The target is a glutaredoxin domain-containing protein from Bacillota, or possibly one domain of it.

Target sequence: MEKLIVFGSDKCPDCPPALEELDRKNISYEFVNITDSIPNLKRFLIIRDSNTKFEKIKNNGSVGIPCFYKDGDVFFNIEEIL

Starting minibinder: DDNFSGFNFNFEFLLELAFALVKLLIKDIDDDDDDDDKDDIRRAIRFIIRIIKKLRKYSDDPELGSELDKIFRLLRRILRRN

Every structure and every effect on binding here comes from computation, not experiment.

## Round 1: positions 28 and 47

We put glutamate in place of the binder's Asp28, which touches target Ile38, and serine in place of Phe47, which rests against target Leu41, Leu45, Arg48 and Val63. The pair is predicted to be strongly unfavorable for binding. No reliable pose emerges, probably because serine cannot cover that largely hydrophobic patch.

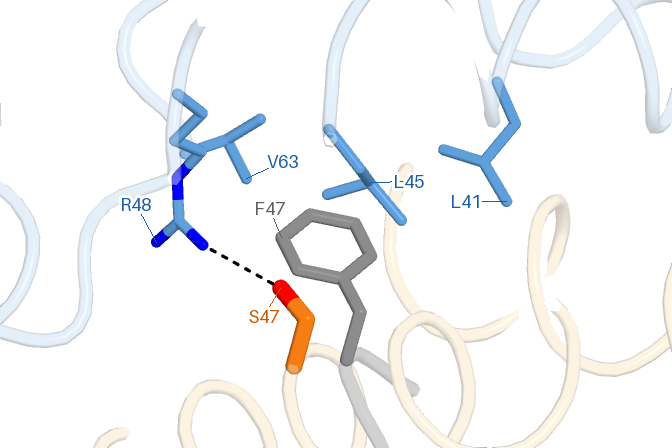
Serine replacing Phe47 near target Leu41, Leu45, Arg48 and Val63, with old side chains gray, new ones orange and target residues blue. Each close-up shows one of several predicted models, with close polar atoms joined by dashes; some don't hold up in repeat predictions, and the text doesn't count them.

## Round 2: positions 4 and 28

Now try glutamine in place of loop residue Phe4, beside target Lys56, and leucine in place of Asp28, beside target Ile38. This variant is predicted to bind about as well. Gln4 loses contact while Leu28 keeps it, so neither original seems essential in this pose.

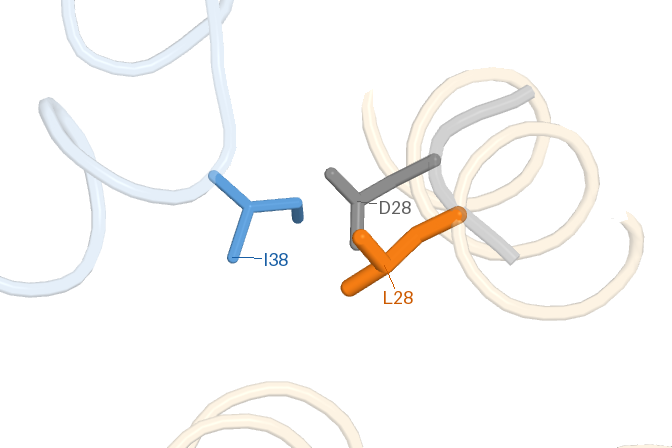
Leucine replacing Asp28 beside target Ile38.

## Round 3: positions 43 and 54

On helix 2, methionine goes in place of Arg43, which touches target Leu45 and salt-bridges Asp49. Phenylalanine replaces Lys54, which hydrogen-bonds to target Asn60's backbone. The modelled complex is about as stable. Met43 meets target Lys42 and Leu45, and Phe54 meets Asn60 and Gly61, so packing may offset the lost polar bonds.

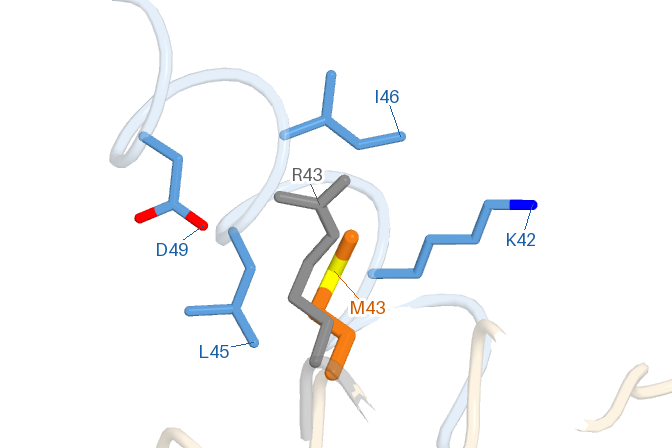
Methionine replacing Arg43 near target Lys42, Leu45 and Asp49.

## Round 4: positions 24 and 41

Take tyrosine in place of Leu24, which lies along target Thr35 through Ile38, and aspartate in place of Ile41, which has no lasting contact. These swaps are computed to be unfavorable. Asp41 salt-bridges target Lys42, but the pose shifts and Tyr24 leaves target Thr35. The ring may be too bulky here.

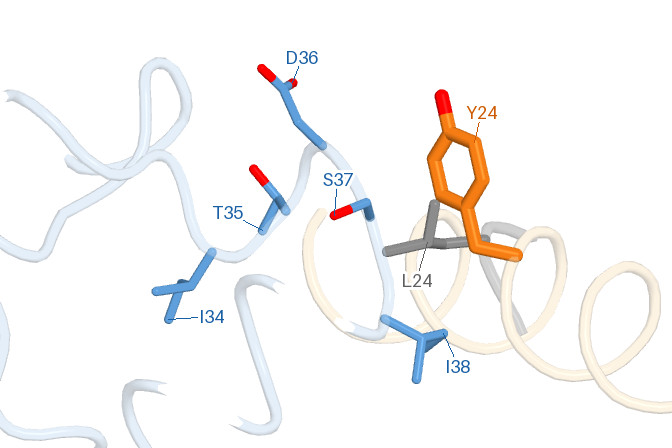
Tyrosine replacing Leu24 along target Ile34 through Ile38.

## Round 5: positions 10, 21 and 24

We put valine in place of Asn10, which grazes target Pro13, glutamate in place of Leu21, and serine in place of Leu24. Both leucines touch target Thr35, and Leu21 also reaches Leu41. The variant is predicted to be far less able to bind. It finds no dependable pose, plausibly because a charge replaces hydrophobic packing at 21.

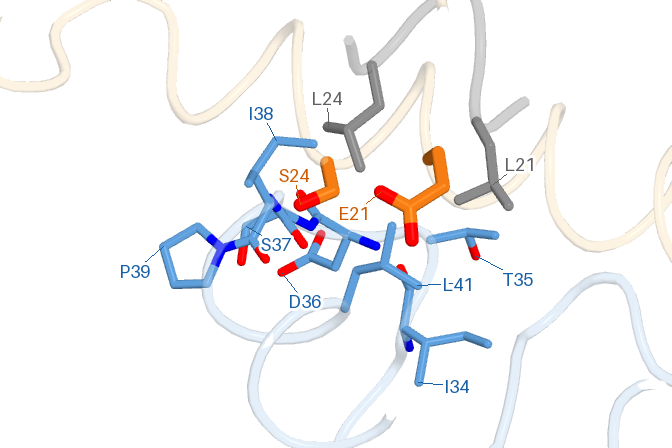
Serine at 24 and glutamate at 21, laid onto the earlier pose near target Thr35, Ile38 and Leu41.

## Round 6: positions 16, 21 and 43

Alanine goes in place of Glu16, beside target Lys11; isoleucine in place of Leu21, against target Thr35 and Leu41; and glutamate in place of Arg43, partner of target Asp49. Together they destabilize the modelled complex. Ala16 and Ile21 keep their neighbors, but Glu43 faces Asp49 with like charge, suggesting repulsion.

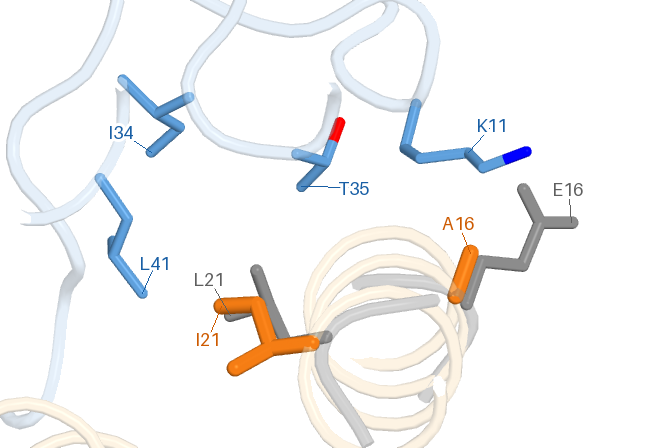
Isoleucine at 21 and alanine at 16 near target Lys11, Thr35 and Leu41.

## Round 7: positions 13, 24 and 49

Consider threonine in place of Phe13, which covers target Lys11 through Pro13, Val63 and Ile65. Asparagine replaces Leu24, beside target Thr35, and valine replaces the noncontacting Ile49. The set is predicted to be neutral. Thr13 loses most of its packing, while Asn24 hydrogen-bonds to target Thr35's backbone, perhaps compensating.

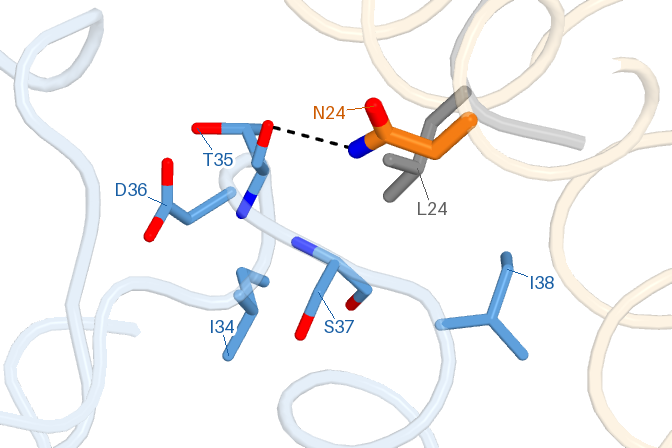
Asparagine replacing Leu24 along target Ile34 through Ile38.

## Round 8: positions 17 and 40

Next comes alanine in place of Leu17, which touches target Thr35 and Val63, and glutamate in place of Asp40, which salt-bridges target Lys42. The variant is expected to bind about equally well. Ala17 only brushes the target and the bridge disappears; the contacts don't explain this tolerance.

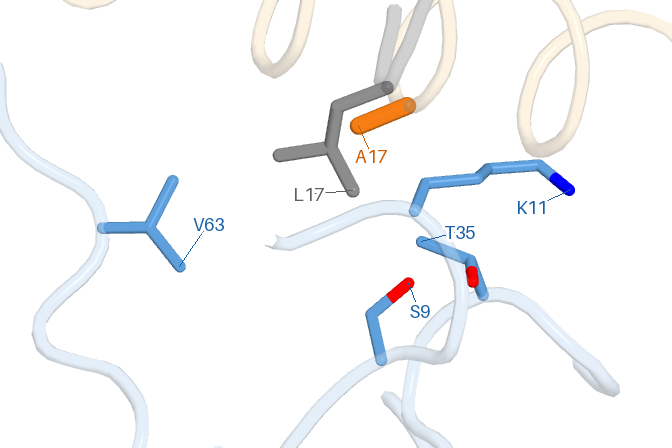
Alanine replacing Leu17 near target Lys11, Thr35 and Val63.

## Round 9: positions 24 and 36

We put asparagine in place of Leu24, beside target Thr35 through Ile38, and valine in place of the binder's Asp36, a loop residue without lasting contact. The pair stabilizes the modelled complex and becomes the baseline. Asn24 again bonds to target Thr35's backbone, and Val36 meets target Ile38 and Pro39. Both a polar anchor and added hydrophobic cover could contribute.

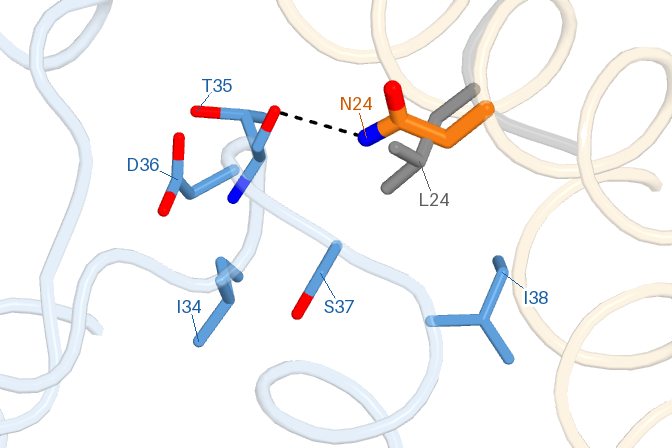
Asparagine replacing Leu24 near target Thr35 and Ile38.

## Round 10: positions 25 and 51

Now alanine goes in place of Leu25, against target Ile38, and leucine in place of Ile51, which skims target Val63. The swaps are predicted to be favorable, and both enter the baseline. Ala25 keeps its contact and Leu51 has none. The pose shifts, bringing binder Phe4 to target Phe76 and hydrogen-bonding binder Ser5 to target Asp14, so the gain may be indirect.

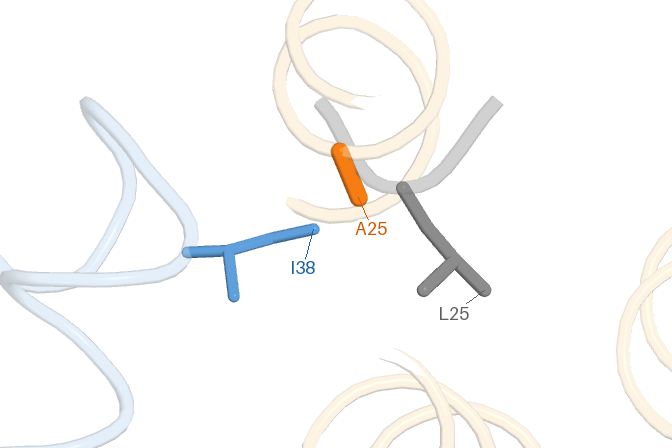
Alanine replacing Leu25 beside target Ile38.

## Round 11: positions 17, 21 and 29

Try isoleucine in place of both Leu17 and Leu21, which share target Thr35, and valine in place of Ile29, against target Ile38. The variant is predicted to be much less able to bind. Ile17 trades target Val63 and Ile65 for Lys11, Ile21 leaves Thr35, and Val29 loses contact. Binder Ser5 also releases target Asp14. Even conservative swaps can apparently unsettle the fit.

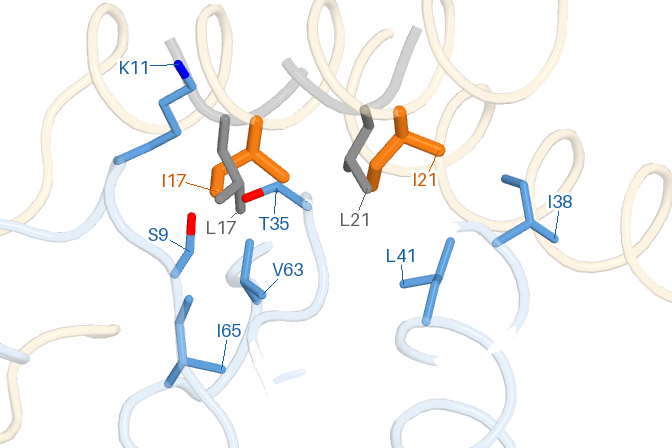
Isoleucines at 17 and 21 near target Lys11, Thr35, Leu41 and Val63.

## Round 12: positions 9, 10 and 17

We put methionine in place of Phe9, beside target Gly61; proline in place of the noncontacting Asn10; and isoleucine in place of Leu17, against target Thr35, Val63 and Ile65. They stabilize the modelled complex and all join the baseline. Met9 and Ile17 reach target Cys12, and binder Asp2 salt-bridges target Lys56. Pro10 still makes no contact but may stiffen the loop. Ile17 alone seems unlikely to explain the previous round's loss.

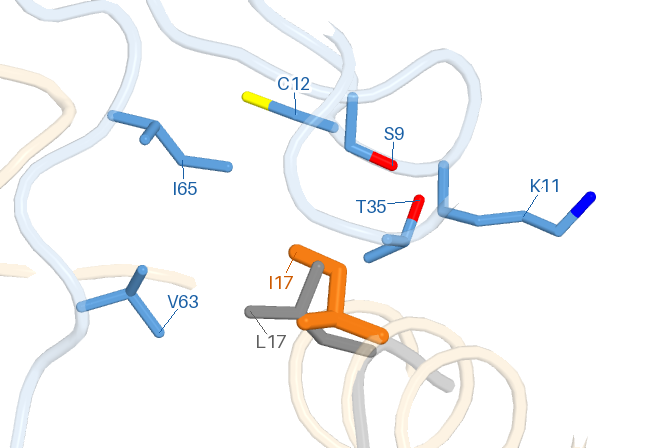
Isoleucine replacing Leu17 near target Lys11, Cys12 and Thr35.

## Round 13: positions 16 and 28

Lysine goes in place of both Glu16, which grazes target Lys11, and Asp28, which now hydrogen-bonds to target Ile38's backbone. This is computed to be strongly unfavorable. Lys28 touches Ile38 without that bond, and Lys16 sits against a fellow positive charge. Either could be costly.

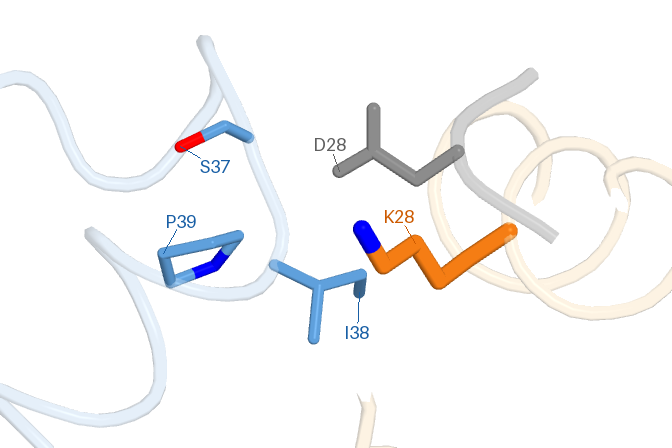
Lysine replacing Asp28 near target Ser37, Ile38 and Pro39.

## Round 14: positions 7, 40 and 54

Take asparagine in place of Phe7, which lies against target Lys56, Ile57 and Asn60. Histidine replaces Asp40, partner of target Lys42, and tyrosine replaces Lys54, bonded to target Asn60. The variant is expected to be far less able to bind. No trustworthy pose results. Earlier swaps at 40 and 54 were tolerated, so suspicion falls on losing Phe7's ring.

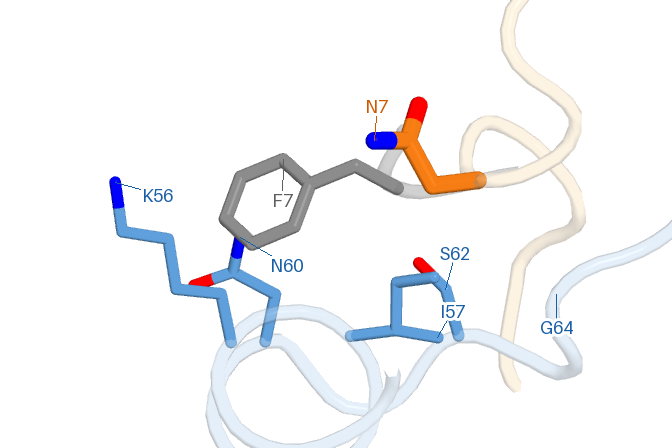
Asparagine replacing Phe7 near target Lys56, Ile57 and Asn60.

## Round 15: positions 7 and 28

Here methionine goes in place of Phe7, against target Lys56, Ile57 and Asn60, and serine in place of Asp28, bonded to target Ile38. The modelled complex is destabilized. Met7 preserves the old contacts, whereas Ser28 loses the hydrogen bond and most contact, making it the likelier cause.

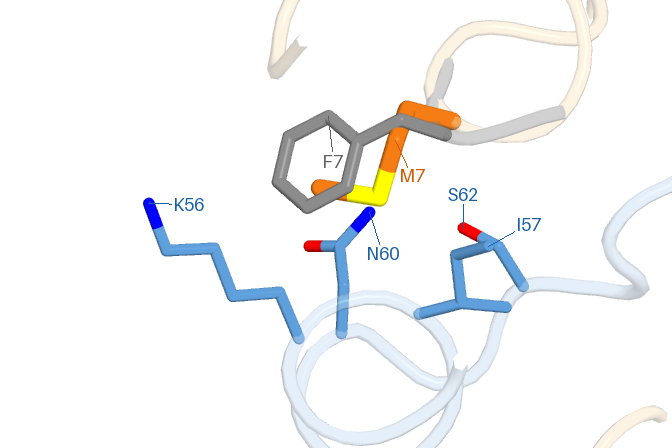
Methionine replacing Phe7 near target Lys56, Ile57, Asn60 and Ser62.

## Round 16: positions 5 and 13

We put glycine in place of Ser5, which hydrogen-bonds to target Asp14, and leucine in place of Phe13, against target Pro13. The pair is predicted to be neutral. Leu13 keeps its contact, and Gly5 brushes target Ile65, Pro66 and Phe76. Binder Asn8 gains a hydrogen bond to target Asn60, possibly offsetting the lost one.

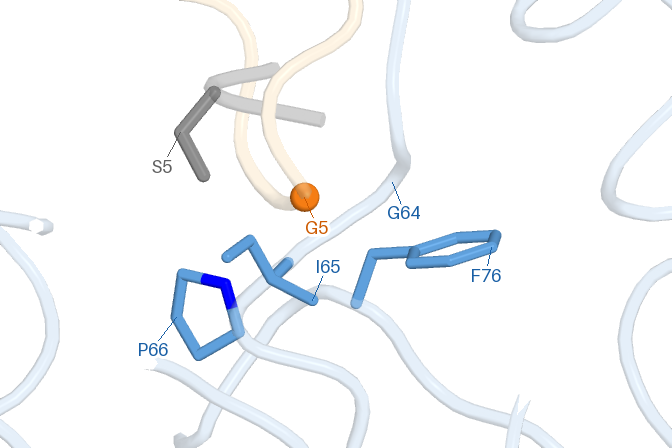
Glycine replacing Ser5 near target Ile65, Pro66 and Phe76, with the old binder laid onto the new pose.

## Round 17: positions 5 and 28

Again glycine goes in place of Ser5, partner of target Asp14, now with glutamate in place of Asp28, bonded to target Ile38. The variant is predicted to be less able to bind. Both hydrogen bonds vanish. Since Gly5 was just tolerated, glutamate is the suspect, perhaps too long to meet that backbone.

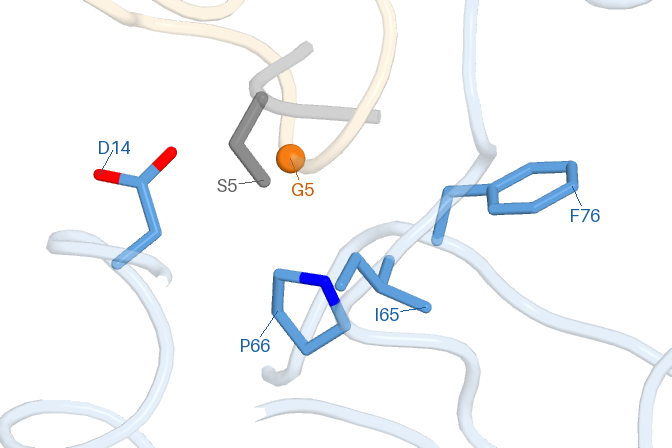
Glycine replacing Ser5 near target Asp14, Ile65, Pro66 and Phe76.

## Round 18: positions 7, 16 and 21

Glutamate goes in place of Phe7, against target Lys56, Ile57 and Asn60; alanine in place of Glu16, near target Lys11; and isoleucine in place of Leu21, against target Thr35 and Leu41. They greatly destabilize the modelled complex. Ala16 touches Lys11, but Ile21 leaves Thr35, Glu7 disengages, and neighboring loop contacts break. A charge probably suits position 7 poorly.

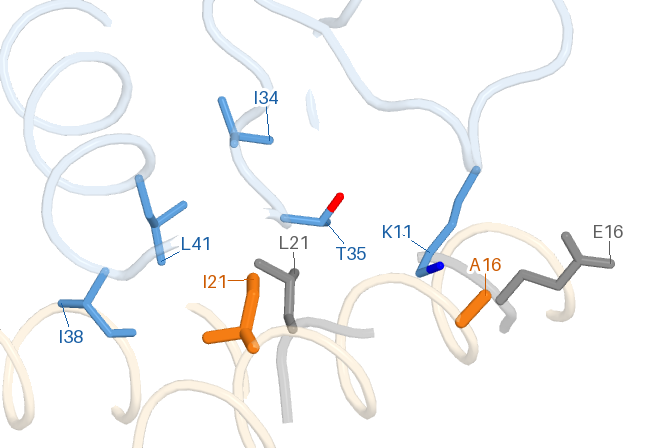
Isoleucine at 21 and alanine at 16 near target Lys11, Thr35 and Leu41.

## What this target wants

The best design comes from round 12. It carries Met9, Pro10, Ile17, Asn24, Ala25, Val36 and Leu51, and is predicted to bind far better than the start, with a confidently modelled interface.

Final sequence: DDNFSGFNMPFEFLLEIAFALVKNAIKDIDDDDDDVDKDDIRRAIRFIIRLIKKLRKYSDDPELGSELDKIFRLLRRILRRN

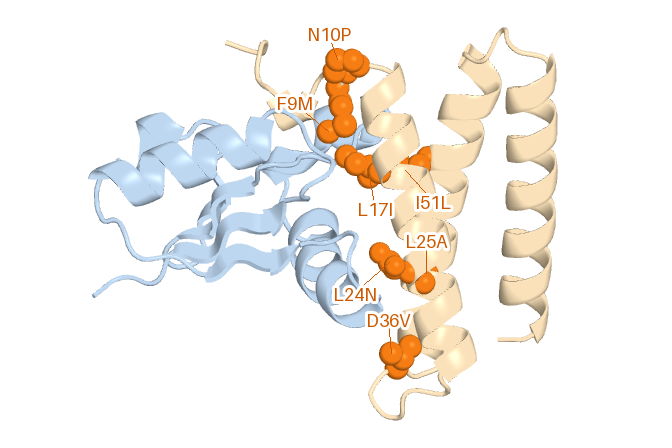
The final complex, with the target pale blue, the binder pale orange and changed side chains as orange spheres.

Because the swaps came in groups, each position's role is an inference. The predictions favor large hydrophobic side chains on the binder: Phe7 against target Lys56, Ile57 and Asn60; Leu21 against target Thr35 and Leu41; and Phe47 over target Leu41, Leu45 and Val63. They also favor nonpolar cover around target Ile38, from Ala25, Ile29 and Val36.

Short polar side chains suit the nearby target backbone, with binder Asn24 bonding to Thr35 and, in the final pose, Asp28 to Ile38. Binder positions 5, 13 and 17 look more forgiving.

The predictions argue against polar or charged residues at binder positions 7, 21 and 47, isoleucine at 21, tyrosine at 24, replacing Asp28 once its bond forms, and like charges facing target Asp49 or Lys11.